Shaping a minibinder against a bacterial DUF2132 protein

Our target is a bacterial protein containing a DUF2132 domain, and the chain we work with may be only one domain of the whole protein.

Here is the target's sequence: MTSQEQPRNPLHGLTLERIVTDLVDYYGWRELGRRVPVRCFNLDPSISSSLKFLRKTPWAREQVEQLYVQTRRADEREQQRRAKRAESSED

And here is the starting design, a helical minibinder of 89 residues: ESEAMRRAKKFLDGLSDDDLAIVEKGLLDIDDALVALKSEVFKEIKANPGTEYAARGKKIFARLLAMLSSVYDLLIHIQEIRKRRAAQQ

Modelled complex:
């Protein structure tokens, strides 16, 4: 078993509040609640109630963090497409 | 959406406010129980990393997560019914 922490962890330096806020901005509450089915995302959702639940519920936090990593990959792909389009226009 | 879920939502549409409250209470109790069960399964997965036992635990966890999706679908539907009835007086 390797015990070494990976320096490329996309969650490094991010607060849970930032992760949840970014996910809500990206998906909206309805889609977030579909992808991570927990009460705080589906019924009367708020950032505050979500943070309270996630801080005390490790499995739910893990689901949220995994979704964030997937979402960040989608953002990176979009940024790469924009850079490639700008490059083609300059050529 | 399954046929069973569609029939369940149609049935809920016809319930009185009092009967909806009974169903809602039961669904929230199930939610609490499933969250508690998922927390225990998660502890076992983390305590036994890389084992066949943890692999089975992950399958159980995924099933429990899917059950929660159905619970919230019904709870959201009940909220929608109440919103419509409140708007109609």
């Amino acid at each position: 078993m390797t015990s070494q922490e990976q320096p490329r962890n996309p969650l490094h330096g991010l607060t849970l509040e930032r992760i949840v806020t970014d996910l809500v901005d990206y998906y909206g509450w309805r889609e977030l609640g579909r992808r991570v089915p927990v009460r705080c995302f589906n019924l009367d959702p708020s950032i505050s109630s979500s943070l309270k639940f996630l801080r005390k519920t490790p499995w739910a936090r893990e689901q949220v963090e995994q979704l964030y990593v997937q979402t960040r990959r989608a953002d990176e792909r979009e940024q790469q497409r924009r850079a490639k389009r700008a490059e083609s226009s300059e050529d | 959406e399954s046929e069973a879920m569609r029939r369940a939502k149609k049935f809920l549409d016809g319930l009185s406010d009092d009967d909806l409250a009974i169903v809602e209470k039961g669904l929230l109790d199930i939610d609490d129980a499933l969250v508690a069960l998922k927390s225990e399964v998660f502890k076992e997965i983390k305590a036994n990393p890389g084992t066949e036992y943890a692999a089975r635990g992950k399958k159980i966890f995924a099933r429990l997560l899917a059950m929660l999706s159905s619970v919230y679908d019904l709870l959201i539907h009940i909220q929608e019914i109440r919103k419509r009835r409140a708007a109609q007086q």

The site has two neighboring parts. One runs from the target's P37 and V38, in a loop, through helical R39 and N42, to L43 and D44, in a loop again. The other is a helical patch made of P58, W59, E62 and Q63. Every structure and outcome here comes from a model's prediction of the interface, and none has been measured in a lab.

The starting binder meets this site with its second and third helices. On helix 2, D31 and D32 form salt bridges with the target's R39, and K46 forms one with its E62, while V35, K38, S39 and F42 gather around its W59. Helix 3 lays F61 against the target's W59 and Q63, and L65, Y72, L75 and I76 along the stretch from P37 to L43. Each variant is compared with the parent, meaning the best design so far, and every replacement is in the binder.

We begin on helix 3. After F61I, the binder is predicted to bind tighter. The phenylalanine rests against the target's W59 and Q63, whereas the smaller isoleucine only grazes them. The binder's L65 now reaches both of those residues, and its V35 loses touch with the target's F53. Perhaps removing the ring lets the nearby leucine settle closer in this design. F61I is carried forward, and this variant becomes the parent.

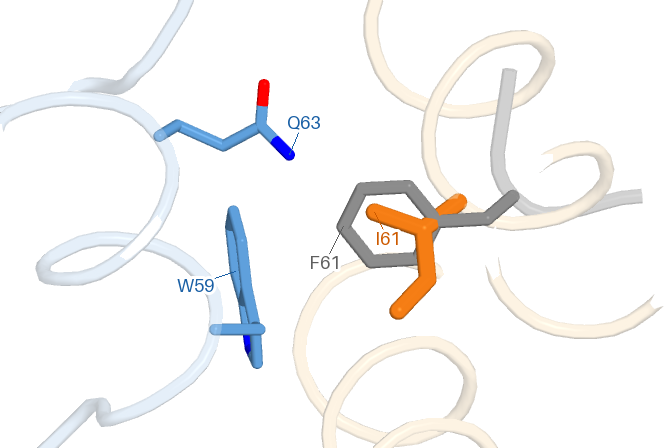
F61I beside the target's W59 and Q63, with the old side chain in gray, the new one in orange and target residues in blue. Throughout, dashed lines are the polar contacts of just the one model drawn; the discussion ignores those that don't recur across predictions.

The variant with L68K and Q79R is one to drop, as it is predicted to bind far worse. In the parent, L68 just brushes the target's P37, and Q79, farther along helix 3, hydrogen bonds to the target's D44. With both replaced, the model cannot place the binder with confidence, so we have no new contacts to read. Either replacement, or the pair, could be responsible.

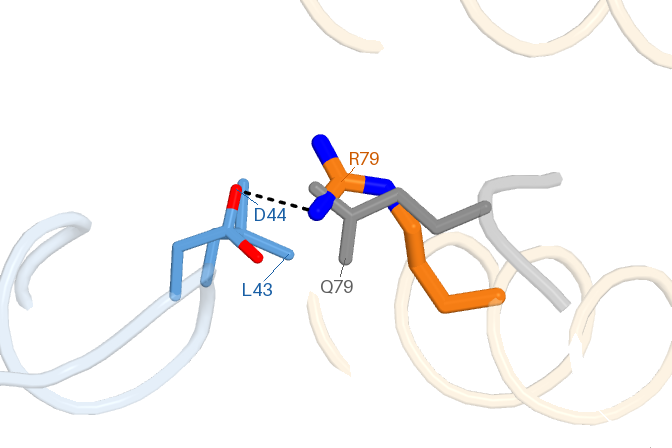
Q79R with the target's L43 and D44.

Next come Y72W and Q79V together, and predicted affinity worsens sharply. The parent's Y72 lies against the target's P37, V38, R39 and N42, and hydrogen bonds to the backbone of R39. Tryptophan changes the size and shape of that ring, while valine at 79 cannot offer a side-chain hydrogen bond to the target's D44. No reliable arrangement emerges, and this variant cannot divide the blame.

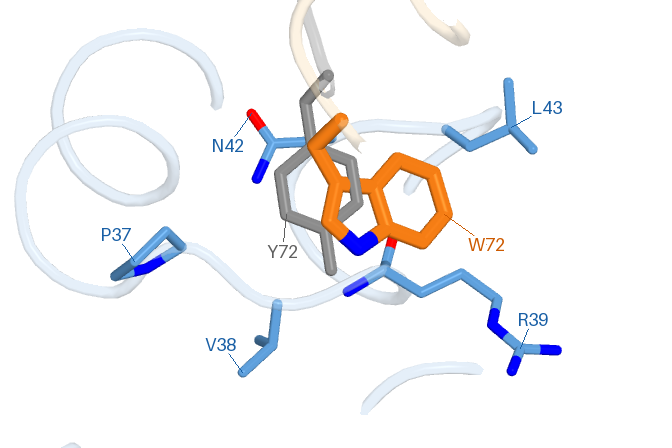
Y72W with the target's P37, V38, R39, N42 and L43.

For L68K alone, the model expects binding to fall steeply, and it again finds no convincing placement. So the lysine is enough to do the damage without Q79R. Notice how little the original leucine touches the target's P37. My inference is that it helps keep this face of the binder nonpolar and well packed, leaving a charged group there with no good partner.

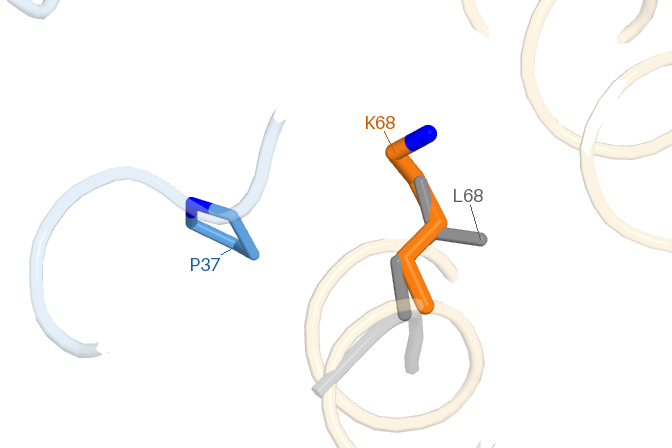
L68K near the target's P37.

After I76L and Q79H, the binder is expected to bind much more loosely. The parent's I76 sits against the target's N42, one helical turn from the glutamine that reaches the target's D44. Leucine has the same volume as isoleucine but branches differently, and histidine puts a rigid ring in place of a flexible amide. The predicted complex is too uncertain to show which difference matters.

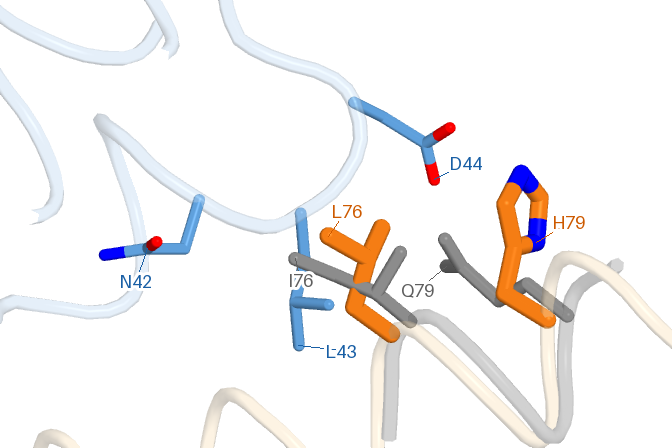
I76L and Q79H, laid onto the parent's pose, with the target's N42, L43 and D44.

The D18E variant brings no predicted gain and no loss. Position 18 is on helix 2, away from the site, and neither residue makes a lasting contact with the target. Lengthening an acidic side chain there plausibly changes little, and we keep the parent.

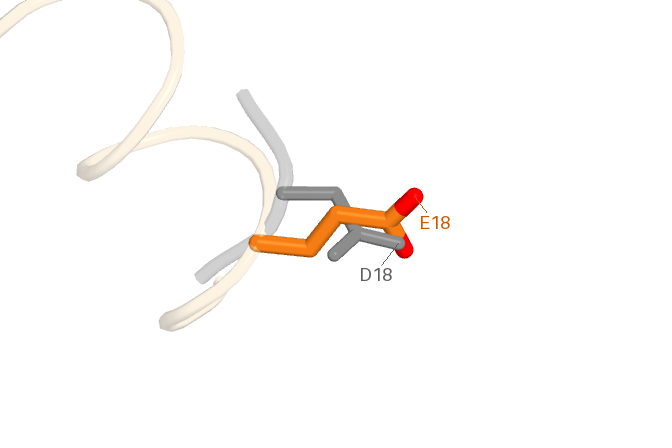
D18E, with no target residue close enough to be drawn.

Now we take Q79R by itself, and predicted affinity is maintained. The glutamine's hydrogen bond to the target's D44 becomes a salt bridge from arginine. That sounds like an upgrade, but charged groups at an exposed edge are already well served by water, so pairing them may bring little net benefit. The replacement is tolerated, and the parent stays as it is.

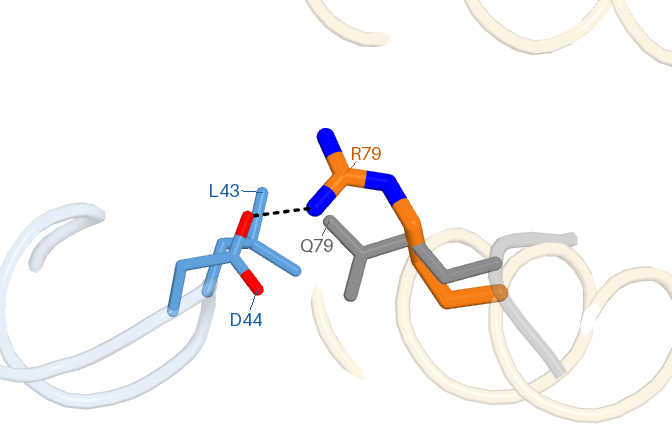
Q79R alongside the target's L43 and D44.

For I30M, the model expects a large fall in binding. Neither side chain at this helix 2 position has a steady contact with the target. Elsewhere, the binder's Y72 picks up the target's L43, and its Q79 loses the hydrogen bond to D44. These shifts hardly explain so large an effect. The isoleucine may support the packing of the binder's own helices.

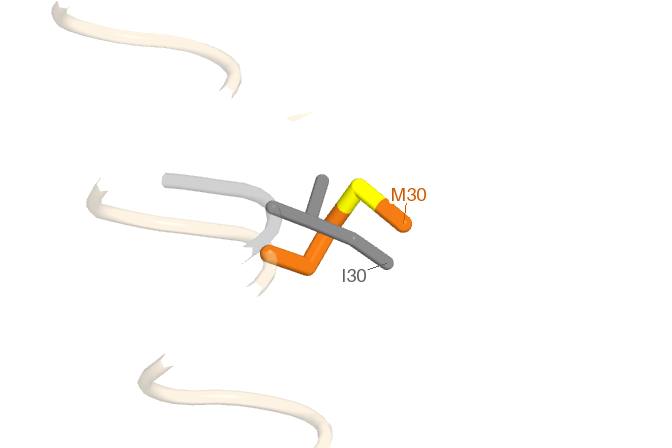
I30M, with no target residue near enough to appear.

After L65Q and Y72F, the binder is predicted to bind far more loosely. Glutamine at 65 keeps the leucine's contact with the target's P37 and hydrogen bonds to its Q63, but no longer lies against W59. Phenylalanine at 72 keeps the tyrosine's packing partners but, lacking the hydroxyl, loses the bond to the target's R39 backbone. Both losses could matter, and we cannot separate them here.

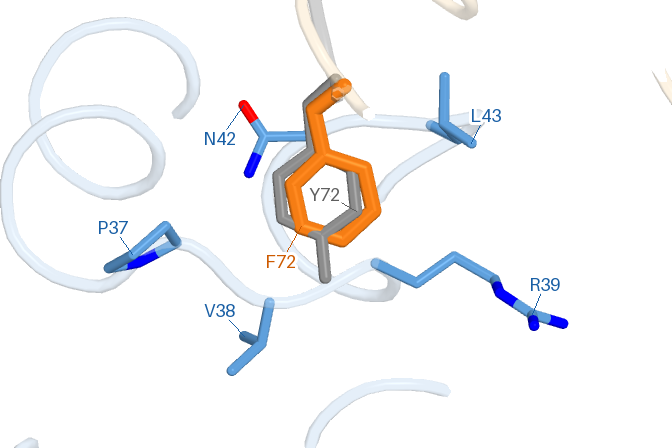
Y72F against the target's P37, V38, R39, N42 and L43.

The Y72H variant is predicted to bind worse, though less drastically, and we set it aside. Histidine still touches the target's P37, V38, R39 and N42, but it hydrogen bonds to N42 instead of the R39 backbone. The binder's D31, V35 and L68 gain packing against the target's R39, F53 and P37, respectively. Meanwhile its L65 lets go of W59 and Q63, and its Q79 lets go of D44. The shorter ring seems to seat the binder differently, and the new contacts apparently do not compensate.

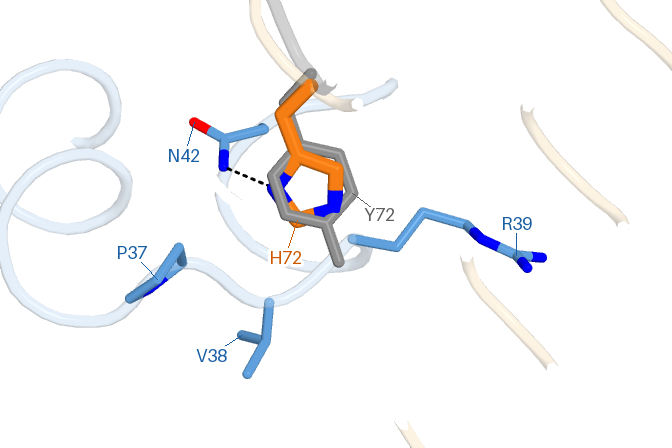
Y72H with the target's P37, V38, R39 and N42.

With L75Y, predicted affinity is much worsened. The parent's leucine, on helix 3, meets the target's L43 in a simple pairing of aliphatic side chains. With tyrosine, the model has no dependable way to dock the binder. A long, rigid ring with a polar tip may simply not fit there.

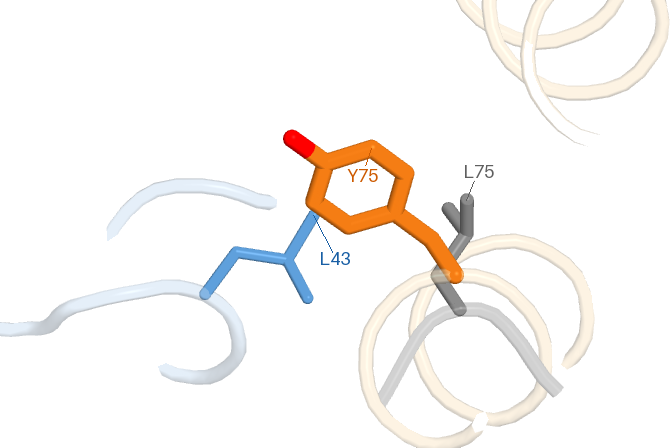
L75Y, laid onto the parent's pose, next to the target's L43.

For L65Y, the model expects binding to drop a long way. The leucine spans the target's P37, W59 and Q63. Tyrosine keeps P37 and Q63, even adding a hydrogen bond to the latter, but loses W59, and the binder's F42 comes away from the target's P58. Glutamine at 65 makes a similar trade, which suggests that a hydrogen bond to Q63 is a poor substitute for snug nonpolar packing near W59.

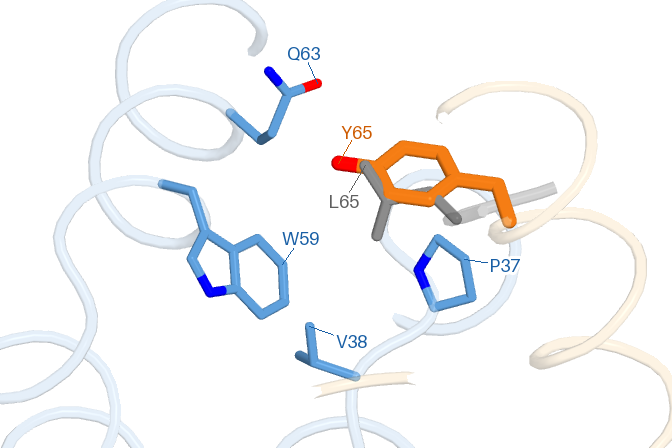
L65Y among the target's P37, V38, W59 and Q63.

After Y72K, the binder is expected to bind much more weakly, and its position on the target becomes uncertain. Lysine has no flat ring to spread over the target's P37 to N42 stretch, as tyrosine does. It would also bring a positive charge near the target's R39, which could add to the cost.

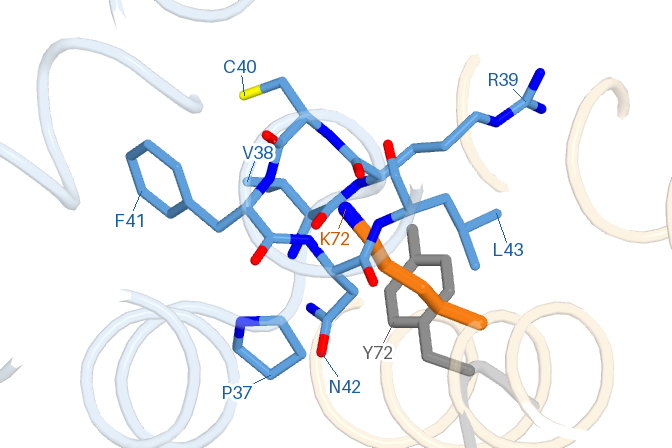
Y72K, laid onto the parent's pose, with the target's residues from P37 to L43.

The variant carrying only Y72W is predicted to bind far worse, so it is dropped. Once more there is no trustworthy placement, and we learn that tryptophan can cause this without Q79V. Being aromatic is evidently not enough. Taken with histidine and lysine, this suggests that the site favors tyrosine's particular shape and the reach of its hydroxyl to the target's R39 backbone.

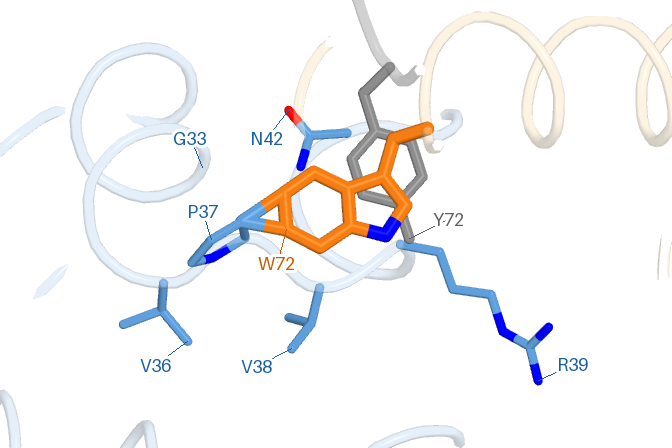
Y72W near the target's G33, V36, P37, V38, R39 and N42.

Over on helix 2 we pair D31E with F42W, and predicted affinity worsens greatly. In the parent, D31 forms a salt bridge with the target's R39, and F42 nestles against its P58, W59 and E62. Both replacements keep the chemical class while enlarging the side chain. Either might disturb a close fit, but the model settles on no arrangement that could tell us.

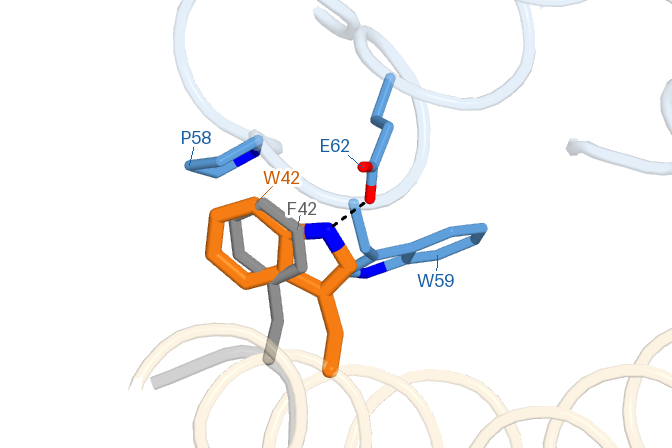
F42W with the target's P58, W59 and E62.

For L65Y combined with Q79F, the model expects binding to fall heavily, and the complex is too poorly defined to give contacts. Phenylalanine cannot replace the glutamine's hydrogen bond to the target's D44. However, L65Y is already very damaging alone, so we learn little about position 79.

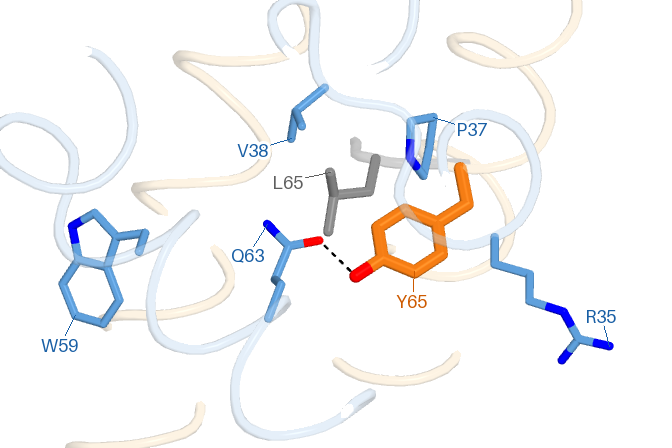
L65Y with the target's R35, P37, V38, W59 and Q63.

After K38I and Q79R, the binder is predicted to bind far tighter. On helix 2, isoleucine packs against the target's W59 as the lysine did, but without a charge. On helix 3, arginine replaces the hydrogen bond to the target's D44 with a salt bridge and also leans on its L43. Since Q79R alone makes no predicted difference, K38I appears necessary for the gain, plausibly because a compact nonpolar side chain suits the tryptophan ring. We never see K38I alone, though, so the two may cooperate. Both are carried forward into the new parent.

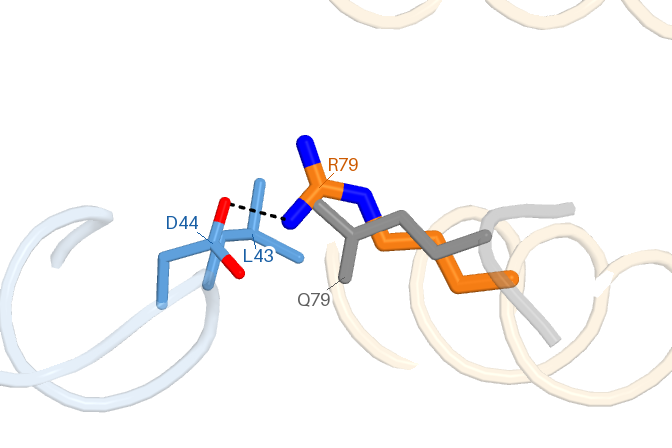
Q79R beside the target's L43 and D44.

The I61F variant, which restores the original phenylalanine, comes out level in predicted binding. In this parent, I61 has no persistent contact with the target, and the ring regains the target's W59 and Q63 to no evident benefit. The earlier advantage of isoleucine therefore seems to depend on the rest of the design. We retain the parent.

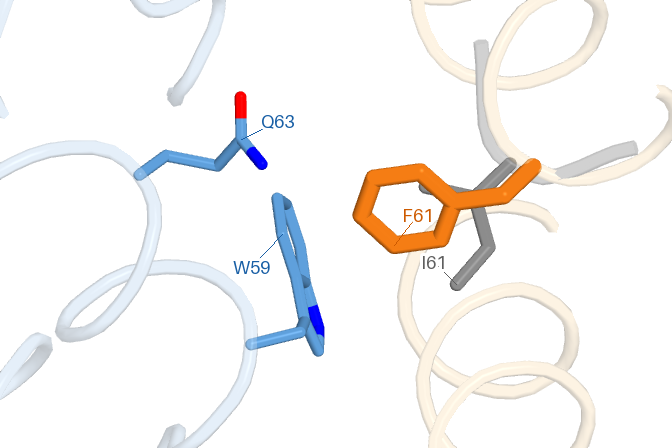
I61F with the target's W59 and Q63.

The best design overall carries K38I, F61I and Q79R. Its interface is modelled with confidence, and it is predicted to bind far better than the starting design.

Here is its sequence: ESEAMRRAKKFLDGLSDDDLAIVEKGLLDIDDALVALISEVFKEIKANPGTEYAARGKKIIARLLAMLSSVYDLLIHIREIRKRRAAQQ

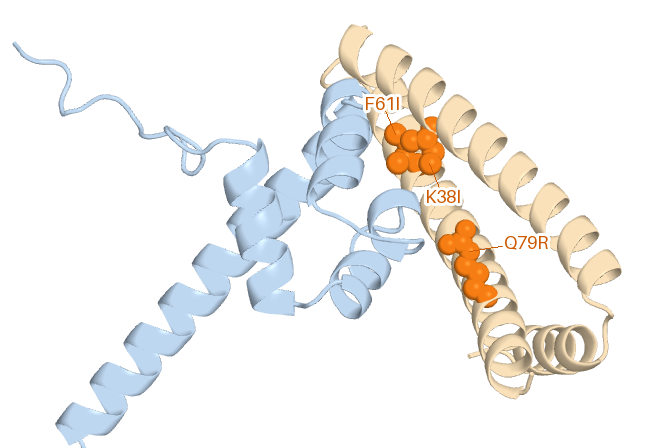
The whole final complex, with the target in pale blue, the binder in pale orange and the side chains that differ from the start as orange spheres.

So what does this target want? The predictions favor a largely nonpolar surround for its W59, built from the binder's V35, I38, F42 and L65, with S39 supplying a hydrogen bond. Along the target's P37 to L43 stretch they favor tyrosine at binder position 72, bonded to the R39 backbone, and leucines at 65, 68 and 75, with S69 and I76 completing the contact. The favored design matches charges around that core: D31 and D32 face the target's R39, K46 faces its E62, and R79 faces its D44, although those pairings are not shown to improve predicted binding individually.

The predictions leave room for isoleucine or phenylalanine at binder position 61, and for either acid at 18. They argue against lysine at 68, tyrosine at 65 or 75, and histidine, lysine or tryptophan at 72. They also favor leaving I30 in place, even though it makes no steady contact with the target. Above all, they caution against giving up well-fitted nonpolar packing for an extra hydrogen bond.